A patch of exposed aromatic and aliphatic side chains bordered by glutamates poses a double problem for a binder, which must cover the nonpolar surface without leaving the nearby carboxylates short of polar partners. The F420-non-reducing hydrogenase iron-sulfur subunit D domain-containing protein of Thermodesulfobacterium presents such a site, largely on helices, and the binder here is a 113-residue nanobody. All structures described, like every gain, loss or lack of change, are computational estimates rather than measurements.

Target sequence: MKGKTLMFVCRELGSEEEMKDREDIVLKTLDCAGDLTVFEVLKALEEGFQQVFVVGCKKGTCKSRIGNLRAEKRMATVRRYLGKWAEGYRLEMVYLNKEKGQTLLDQILKA

Starting nanobody: DVQLQASGGGSVQAGGSLRLSCVASQNISRFLFLGWYRQVPGSQRERVALILNEYTDYAGSVEGRFTISRDNAKNSIYLQMNNLKPEDSAVYYCRASSRNAYWGQGTQVTVSS

Predicted complex (target, then binder):
């Protein structure tokens, strides 16, 4: 059983137009993955999203290496605040390599 | 099924204080998110305060004036409202949620200038 999905995506990696035909997926654009806040993720979970993805550049190929690390730490902080409840959610940090033709939808399907 | 009963509203002059209470019919430790929302006629409900585990969050308009708390032994959630302003006038609702959300019936707060 799949719940509603929210994707936080770096502006350079994708747009809402790529997902306009998917009613089960909501996409929010960030300037950088490192701009993701713990509050934004918790707000999404309170609103009823059960799956939250943060999409960054492929590891080792992104100029914003610190941004990806910050996003990973913030997702870990969310899991810590959730405690035992974290098992009821999918909170994923995923990476997109547009040079290899990967799409946002490919990352959701793989996960 | 979960029932939430909100109380503690009333009329107060600006600068005054009120304490809202919300009693749950089940153990509130079963819920991940506990919070207070408010609504004026013609507007959407807005979140006023949220508490989960060690994390609390407040709307900017009430930061420093309102405090959310919980008492697991009494199955209760509280909102201490200090230095009230006329724009705080609204119906206040408590909310408890994890996968599903449950709402209280609301309690009216009216602040006179």
């Amino acid at each position: 059983m799949k719940g509603k999905t929210l994707m936080f995506v770096c502006r350079e990696l994708g747009s809402e137009e790529e997902m306009k035909d998917r009613e089960d997926i909501v996409l929010k654009t960030l300037d950088c993955a490192g701009d993701l806040t713990v509050f934004e993720v918790l707000k999404a979970l309170e609103e009823g999203f059960q799956q939250v993805f943060v999409v960054g550049c492929k590891k080792g190929t992104c100029k914003s290496r610190i941004g990806n690390l910050r996003a990973e730490k913030r997702m870990a902080t969310v899991r810590r605040y959730l405690g035992k409840w974290a098992e009821g959610y999918r909170l994923e940090m995923v990476y997109l390599n547009k040079e290899k033709g990967q799409t946002l939808l490919d990352q959701i399907l793989k996960a | 099924d979960v029932q939430l009963q909100a109380s503690g509203g009333g009329s107060v002059q600006a600068g005054g204080s009120l304490r809202l209470s919300c009693v749950a019919s089940q153990n509130i430790s079963r819920f991940l998110f506990l919070g207070w929302y408010r609504q004026v006629p013609g507007s959407q409900r807005e979140r006023v305060a949220l508490i989960l585990n060690e994390y609390t969050d407040y709307a900017g308009s009430v930061e420093g004036r309102f405090t959310i708390s919980r008492d697991n032994a009494k199955n209760s959630i509280y909102l201490q409202m200090n230095n009230l302003k006329p724009e705080d006038s609204a119906v206040y609702y408590c909310r408890a949620s994890s996968r599903n959300a449950y709402w209280g019936q609301g309690t009216q707060v009216t602040v006179s200038s």

Residues are numbered sequentially along each chain, not by an antibody scheme. Every substitution is in the binder, and each mutant is compared with the template, the best design up to that point.

The first mutant combines R30I, F31I and F33H in CDR1. Binder R30 and F31 only graze target W85, whereas F33 rests against target L45 and E46. The modelled interaction gets weaker. The mutant cannot be placed reliably on the target, so its contacts are unknown. A smaller, more polar ring at position 33 may cover the leucine less well, but its effect is not isolated.

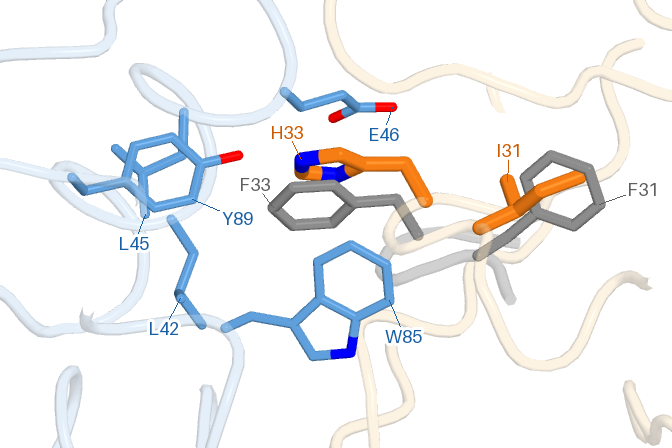
F33H and F31I near target L42, L45, E46, W85 and Y89, with old side chains gray, new ones orange and target residues blue. These views use one predicted model apiece and draw its polar contacts as dashes; the description keeps to bonds found in a majority of the models.

L52A shortens a CDR2 leucine lying against target L42. It comes with two CDR3 substitutions, S97G at a position without steady contact and S98T at one that meets target W85. The result is a predicted gain, and this mutant becomes the template. A52 lightly touches target L42 and Y81, T98 brushes target W85 and Y89, and G97 remains unengaged. Binder N53 now packs against target W85, while packing on target E46 passes from binder R47 to R95. Less bulk at position 52 may let neighbouring residues settle closer, although any of the three changes could contribute.

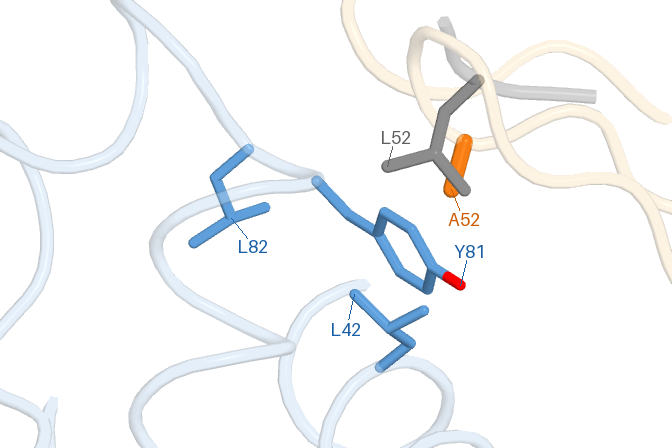
L52A with target L42, Y81 and L82.

A52L and T98S restore two starting residues while keeping G97, replacing side chains that only skim the target. Together they are predicted to be harmful. L52 again lies against target L42, S98 meets target E46, and binder N53 loses its packing on target W85. G97 alone therefore seems insufficient for the earlier gain, which appears to need A52, T98 or both. Both stay in the template.

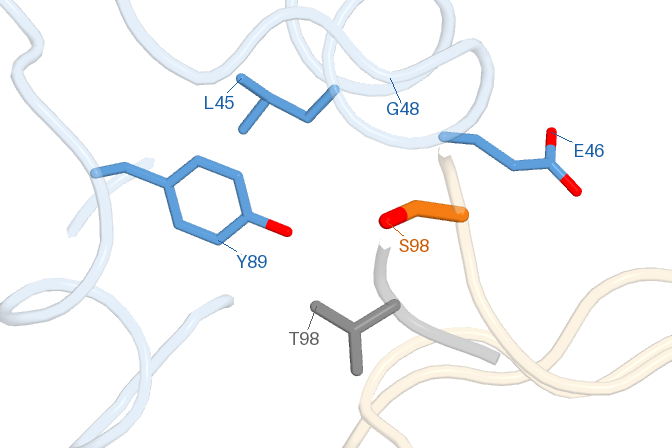
T98S with target L45, E46, G48 and Y89, the old binder laid onto the new pose.

N53S, E54R and R95Q alter three polar residues. In CDR2, N53 hydrogen-bonds to the backbone of target Y81 and packs against target Y81 and W85, while E54 scarcely reaches that tyrosine. In CDR3, R95 engages target E46 through a salt bridge, packing and a hydrogen bond to its backbone. A large predicted loss follows, with no dependable pose. Serine may be too short to reach the backbone, and neutral glutamine cannot form a salt bridge, but the individual costs are unresolved.

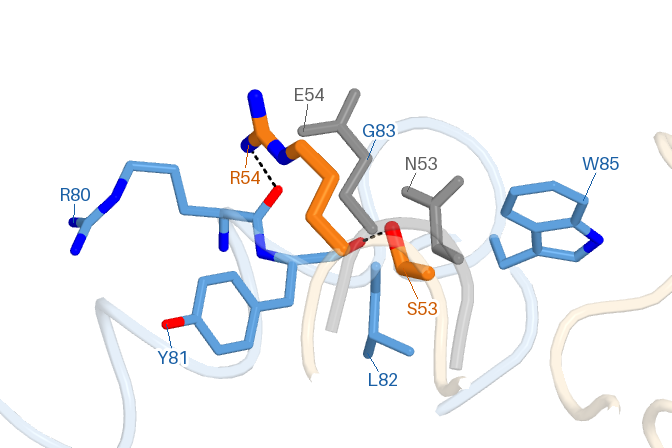
N53S and E54R with target R80, Y81, L82, G83 and W85.

R30D reverses a charge at the edge of target W85, and R95Y replaces the arginine paired with target E46. This mutant has a weaker modelled interaction. D30 still grazes the tryptophan, and Y95 packs against the glutamate and hydrogen-bonds to it. A neutral hydroxyl is plausibly a poorer partner for a carboxylate than arginine is, though the charge reversal at position 30 may also matter.

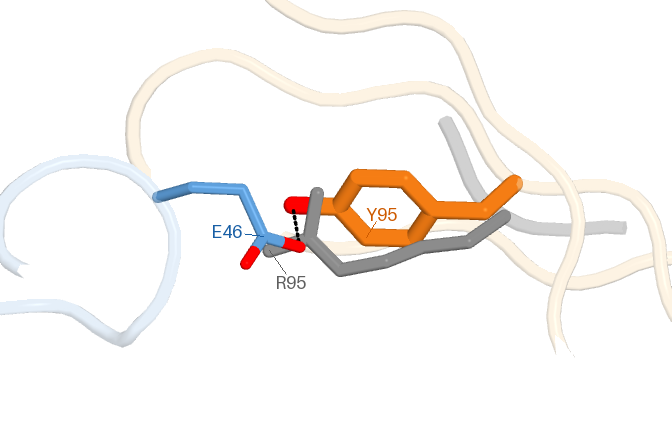
R95Y with target E46.

F31Y, L32I and R99I span CDR1 and CDR3. F31 is in marginal contact with target W85, L32 nestles among target L82, W85 and Y89, and R99 lies against target Q50 while hydrogen-bonding to the backbone of target G88. The set is predicted to be very harmful, and no binding arrangement can be assigned with confidence. Isoleucine branches closer to the backbone than leucine and may fit the hydrophobic cluster poorly, and at position 99 it offers no side-chain hydrogen bond.

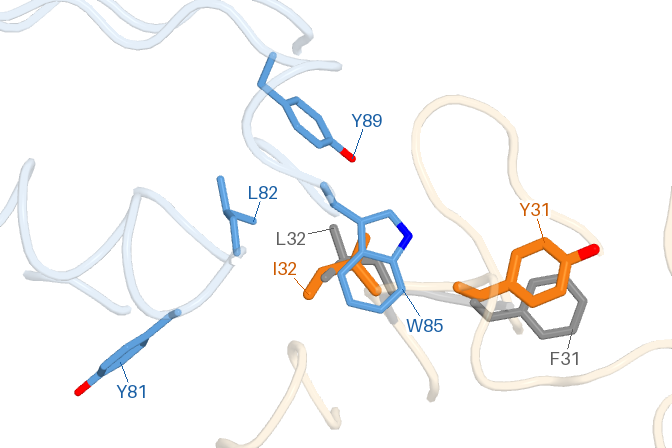
L32I and F31Y with target Y81, L82, W85 and Y89.

L32F and R99H put rings in place of the leucine in that cluster and the arginine beside target Q50 and G88. The modelled interaction gets much weaker, and the pose is again uncertain. Phenylalanine may be too bulky for the space that leucine occupies, or histidine too short to stand in for arginine.

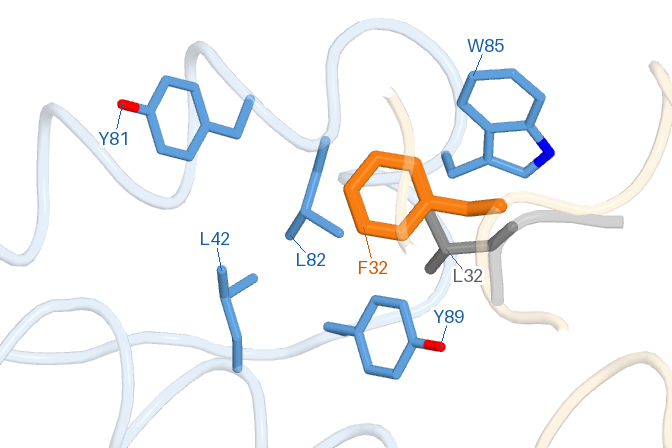
L32F with target L42, Y81, L82, W85 and Y89.

F33L, A52L and N53A change, respectively, the ring over target L45 and E46, the alanine near target L42, and the asparagine bonded to the backbone of target Y81. The predicted loss is large, and no trustworthy contacts emerge. Alanine cannot make asparagine's side-chain hydrogen bonds, and A52L has already featured in a weaker mutant, so there are several candidate causes besides removal of the ring.

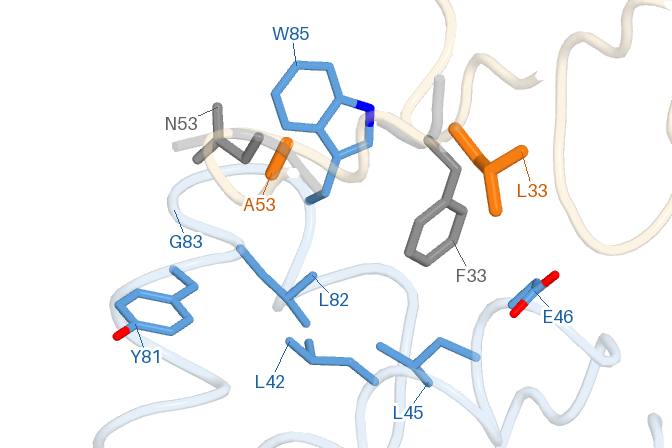
N53A and F33L with target L42, L45, E46, Y81, L82, G83 and W85.

F33M, on its own, exchanges the ring that covers target L45 and E46 for a flexible nonpolar chain. It is predicted to be very harmful and leaves the binder without a well-defined pose. Hydrophobicity alone thus appears insufficient here, and the flat, rigid shape of phenylalanine may be what suits this helical surface.

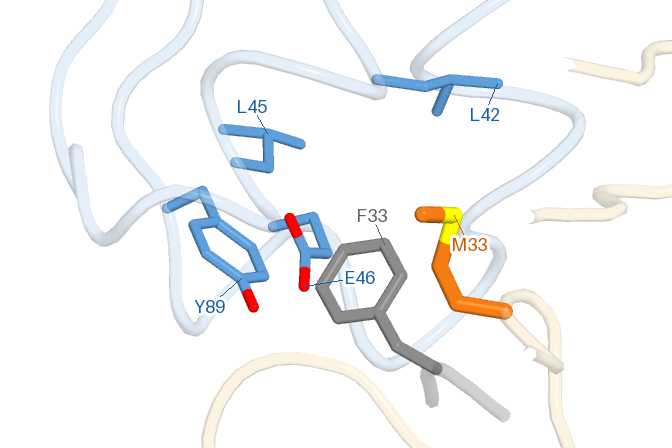
F33M with target L42, L45, E46 and Y89.

R95Y and R99N replace both CDR3 arginines, one paired with target E46 and the other reaching target Q50 and G88. The outcome is a predicted loss. Y95 again packs and hydrogen-bonds at the glutamate without a salt bridge. N99 hydrogen-bonds to target Q50 but gives up the packing there and the bond to target G88. Both mutants containing R95Y fare worse, which suggests, without proving, that the charge at position 95 is useful.

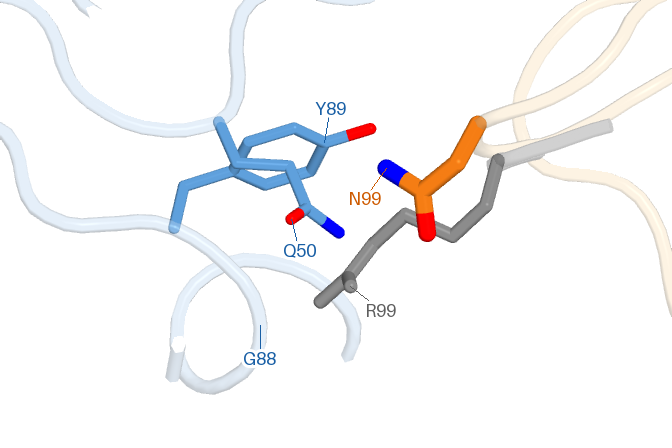
R99N with target Q50, G88 and Y89.

Y58A removes a CDR2 aromatic ring that has no persistent contact with the target. The modelled interaction gets stronger, and A58 joins A52, G97 and T98 in the template. The alanine makes no steady contact either, so the contacts do not explain the gain. An indirect effect on the loop is possible.

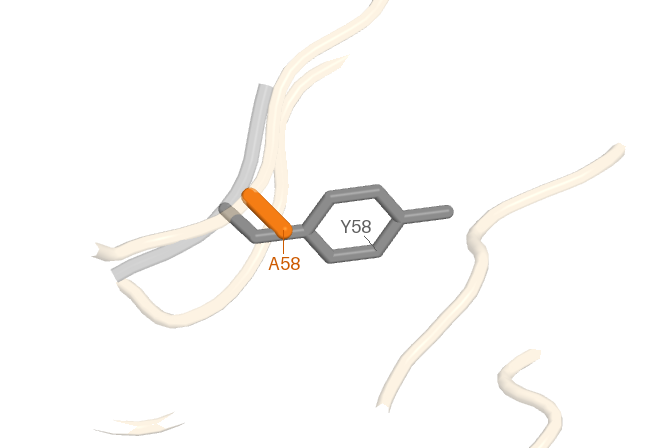
Y58A, with no target residue close enough to be drawn.

L32T places a smaller, polar residue where leucine meets target L82, W85 and Y89. This single substitution brings a large predicted loss. T32 retains packing only on the tryptophan, and a new contact between binder T98 and target E46 does not compensate. Taken with the isoleucine and phenylalanine mutants, which carry other changes too, this suggests that the cluster needs both the reach and the shape of leucine.

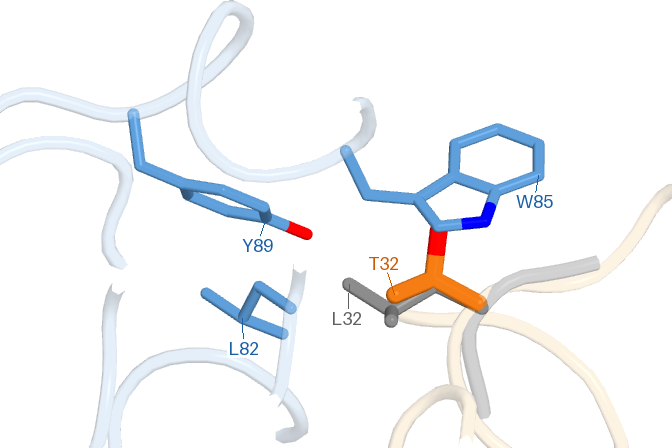
L32T with target L82, W85 and Y89.

T56S deletes a methyl group from a CDR2 residue that does not steadily engage the target. It is predicted to be harmless but brings no clear benefit, so the template keeps T56. Serine likewise has no lasting contact, consistent with a position that contributes little directly.

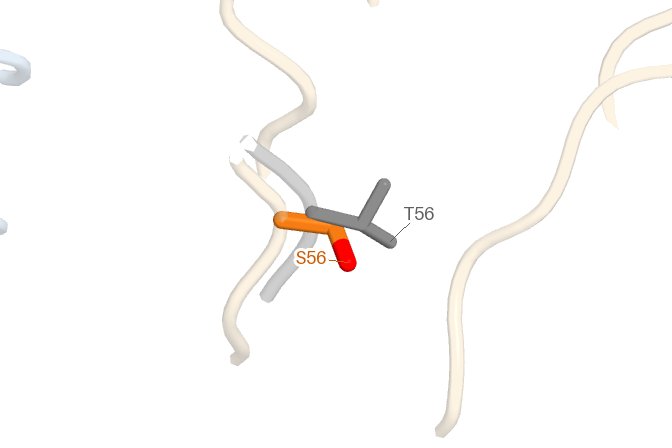
T56S, with no target residue near enough to be shown.

F31P and E54V alter two peripheral residues, which lightly touch target W85 and Y81, respectively. The pair weakens the modelled interaction. V54 now packs against the tyrosine, whereas P31 has no steady contact. Proline may distort the backbone next to binder L32, or losing the glutamate may cost more than the new packing returns.

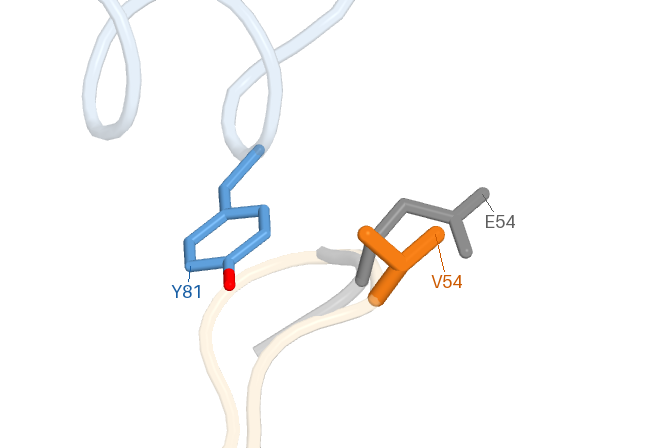
E54V with target Y81.

L50A and Y55W in CDR2 are combined with R99L. In the current template, L50 contacts target F39 and E46, Y55 spreads over target V38, F39, L42 and Y81, and R99 packs and hydrogen-bonds at target Q50. The modelled interaction becomes far weaker, with no reliable placement of the binder. A gap left by alanine, crowding by tryptophan and loss of the arginine's hydrogen bond are all plausible causes.

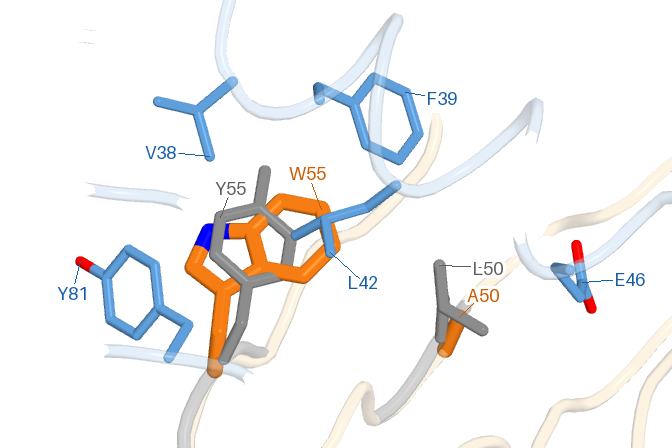
Y55W and L50A with target V38, F39, L42, E46 and Y81, the mutant laid onto the earlier design's pose.

I28V trims a CDR1 residue with no steady target contact, and D57F replaces a CDR2 aspartate lying against target F39. The pair is predicted to be helpful, and both enter the template. V28 stays unengaged, while F57 packs against target V38, F39, L42 and Y81. Binder Y37, R47 and L50 gain packing on target E46, F39 and L42, respectively, as binder N53 loses it on target L82 and binder Y55 on target L42. Exchanging a carboxylate for an aromatic ring on this nonpolar patch is the likelier explanation, although neither substitution is tested alone.

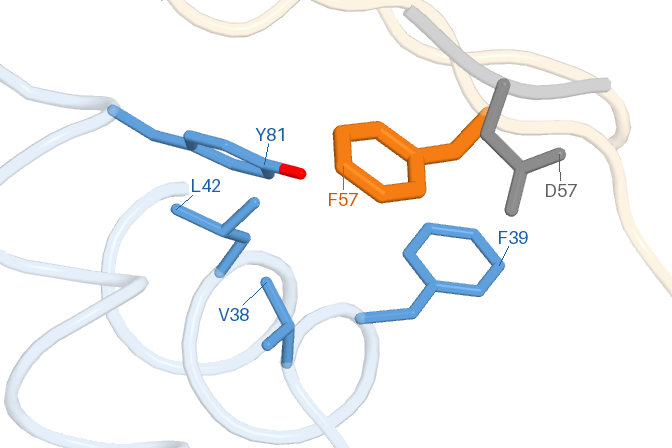
D57F with target V38, F39, L42 and Y81.

F33A reduces the ring over target L45 and E46 to a methyl group. A predicted loss results, and the template is retained. A33 still meets the glutamate but no longer the leucine. Binder Y37 loses packing on target E46, as does binder L50 on target F39 and L42, while binder N53 gains it on target L82 and binder Y55 on target V38 and F39. The ring may therefore help seat the wider interface. Methionine costs more, albeit in an earlier template, so side-chain volume alone seems not to explain the preference.

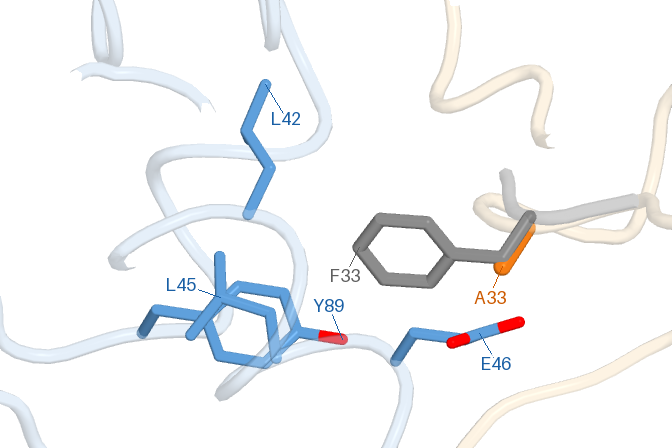
F33A with target L42, L45, E46 and Y89.

The best design overall carries I28V, L52A, D57F, Y58A, S97G and S98T. Its modelled interaction is far stronger than that of the starting nanobody, and its interface is predicted with confidence.

Final nanobody: DVQLQASGGGSVQAGGSLRLSCVASQNVSRFLFLGWYRQVPGSQRERVALIANEYTFAAGSVEGRFTISRDNAKNSIYLQMNNLKPEDSAVYYCRAGTRNAYWGQGTQVTVSS

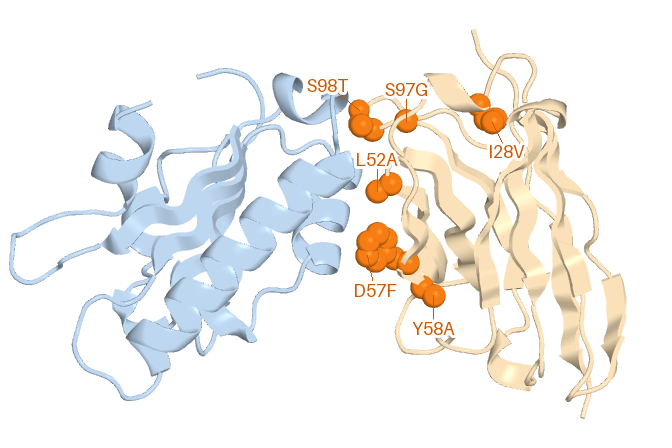
The whole final complex, with the target pale blue, the binder pale orange and side chains that differ from the start as orange spheres.

For this target, the predictions favor closely fitted nonpolar side chains alongside polar partners for the glutamates. Single substitutions most clearly support leucine at binder position 32, against target L82, W85 and Y89, and phenylalanine at 33, over target L45 and E46. The patch formed by target V38, F39, L42 and Y81 appears to suit an aromatic residue at binder position 57, flanked by L50, Y55 and a small residue at 52. Alanine at 58 is also favored, for reasons the contacts do not reveal.

On the polar side, the favored design gives target E46 salt bridges from binder R95 and framework R47, plus a hydrogen bond from framework Y37. Binder R47 also pairs with target E47, despite lying near the like-charged target K43, and binder N53 hydrogen-bonds to the backbone of target Y81. The predictions argue against a small polar residue at binder position 32 and against removing the ring at 33. Less directly, because the evidence comes from combined substitutions, they also disfavor reshaping binder L32, shortening N53 or neutralizing R95.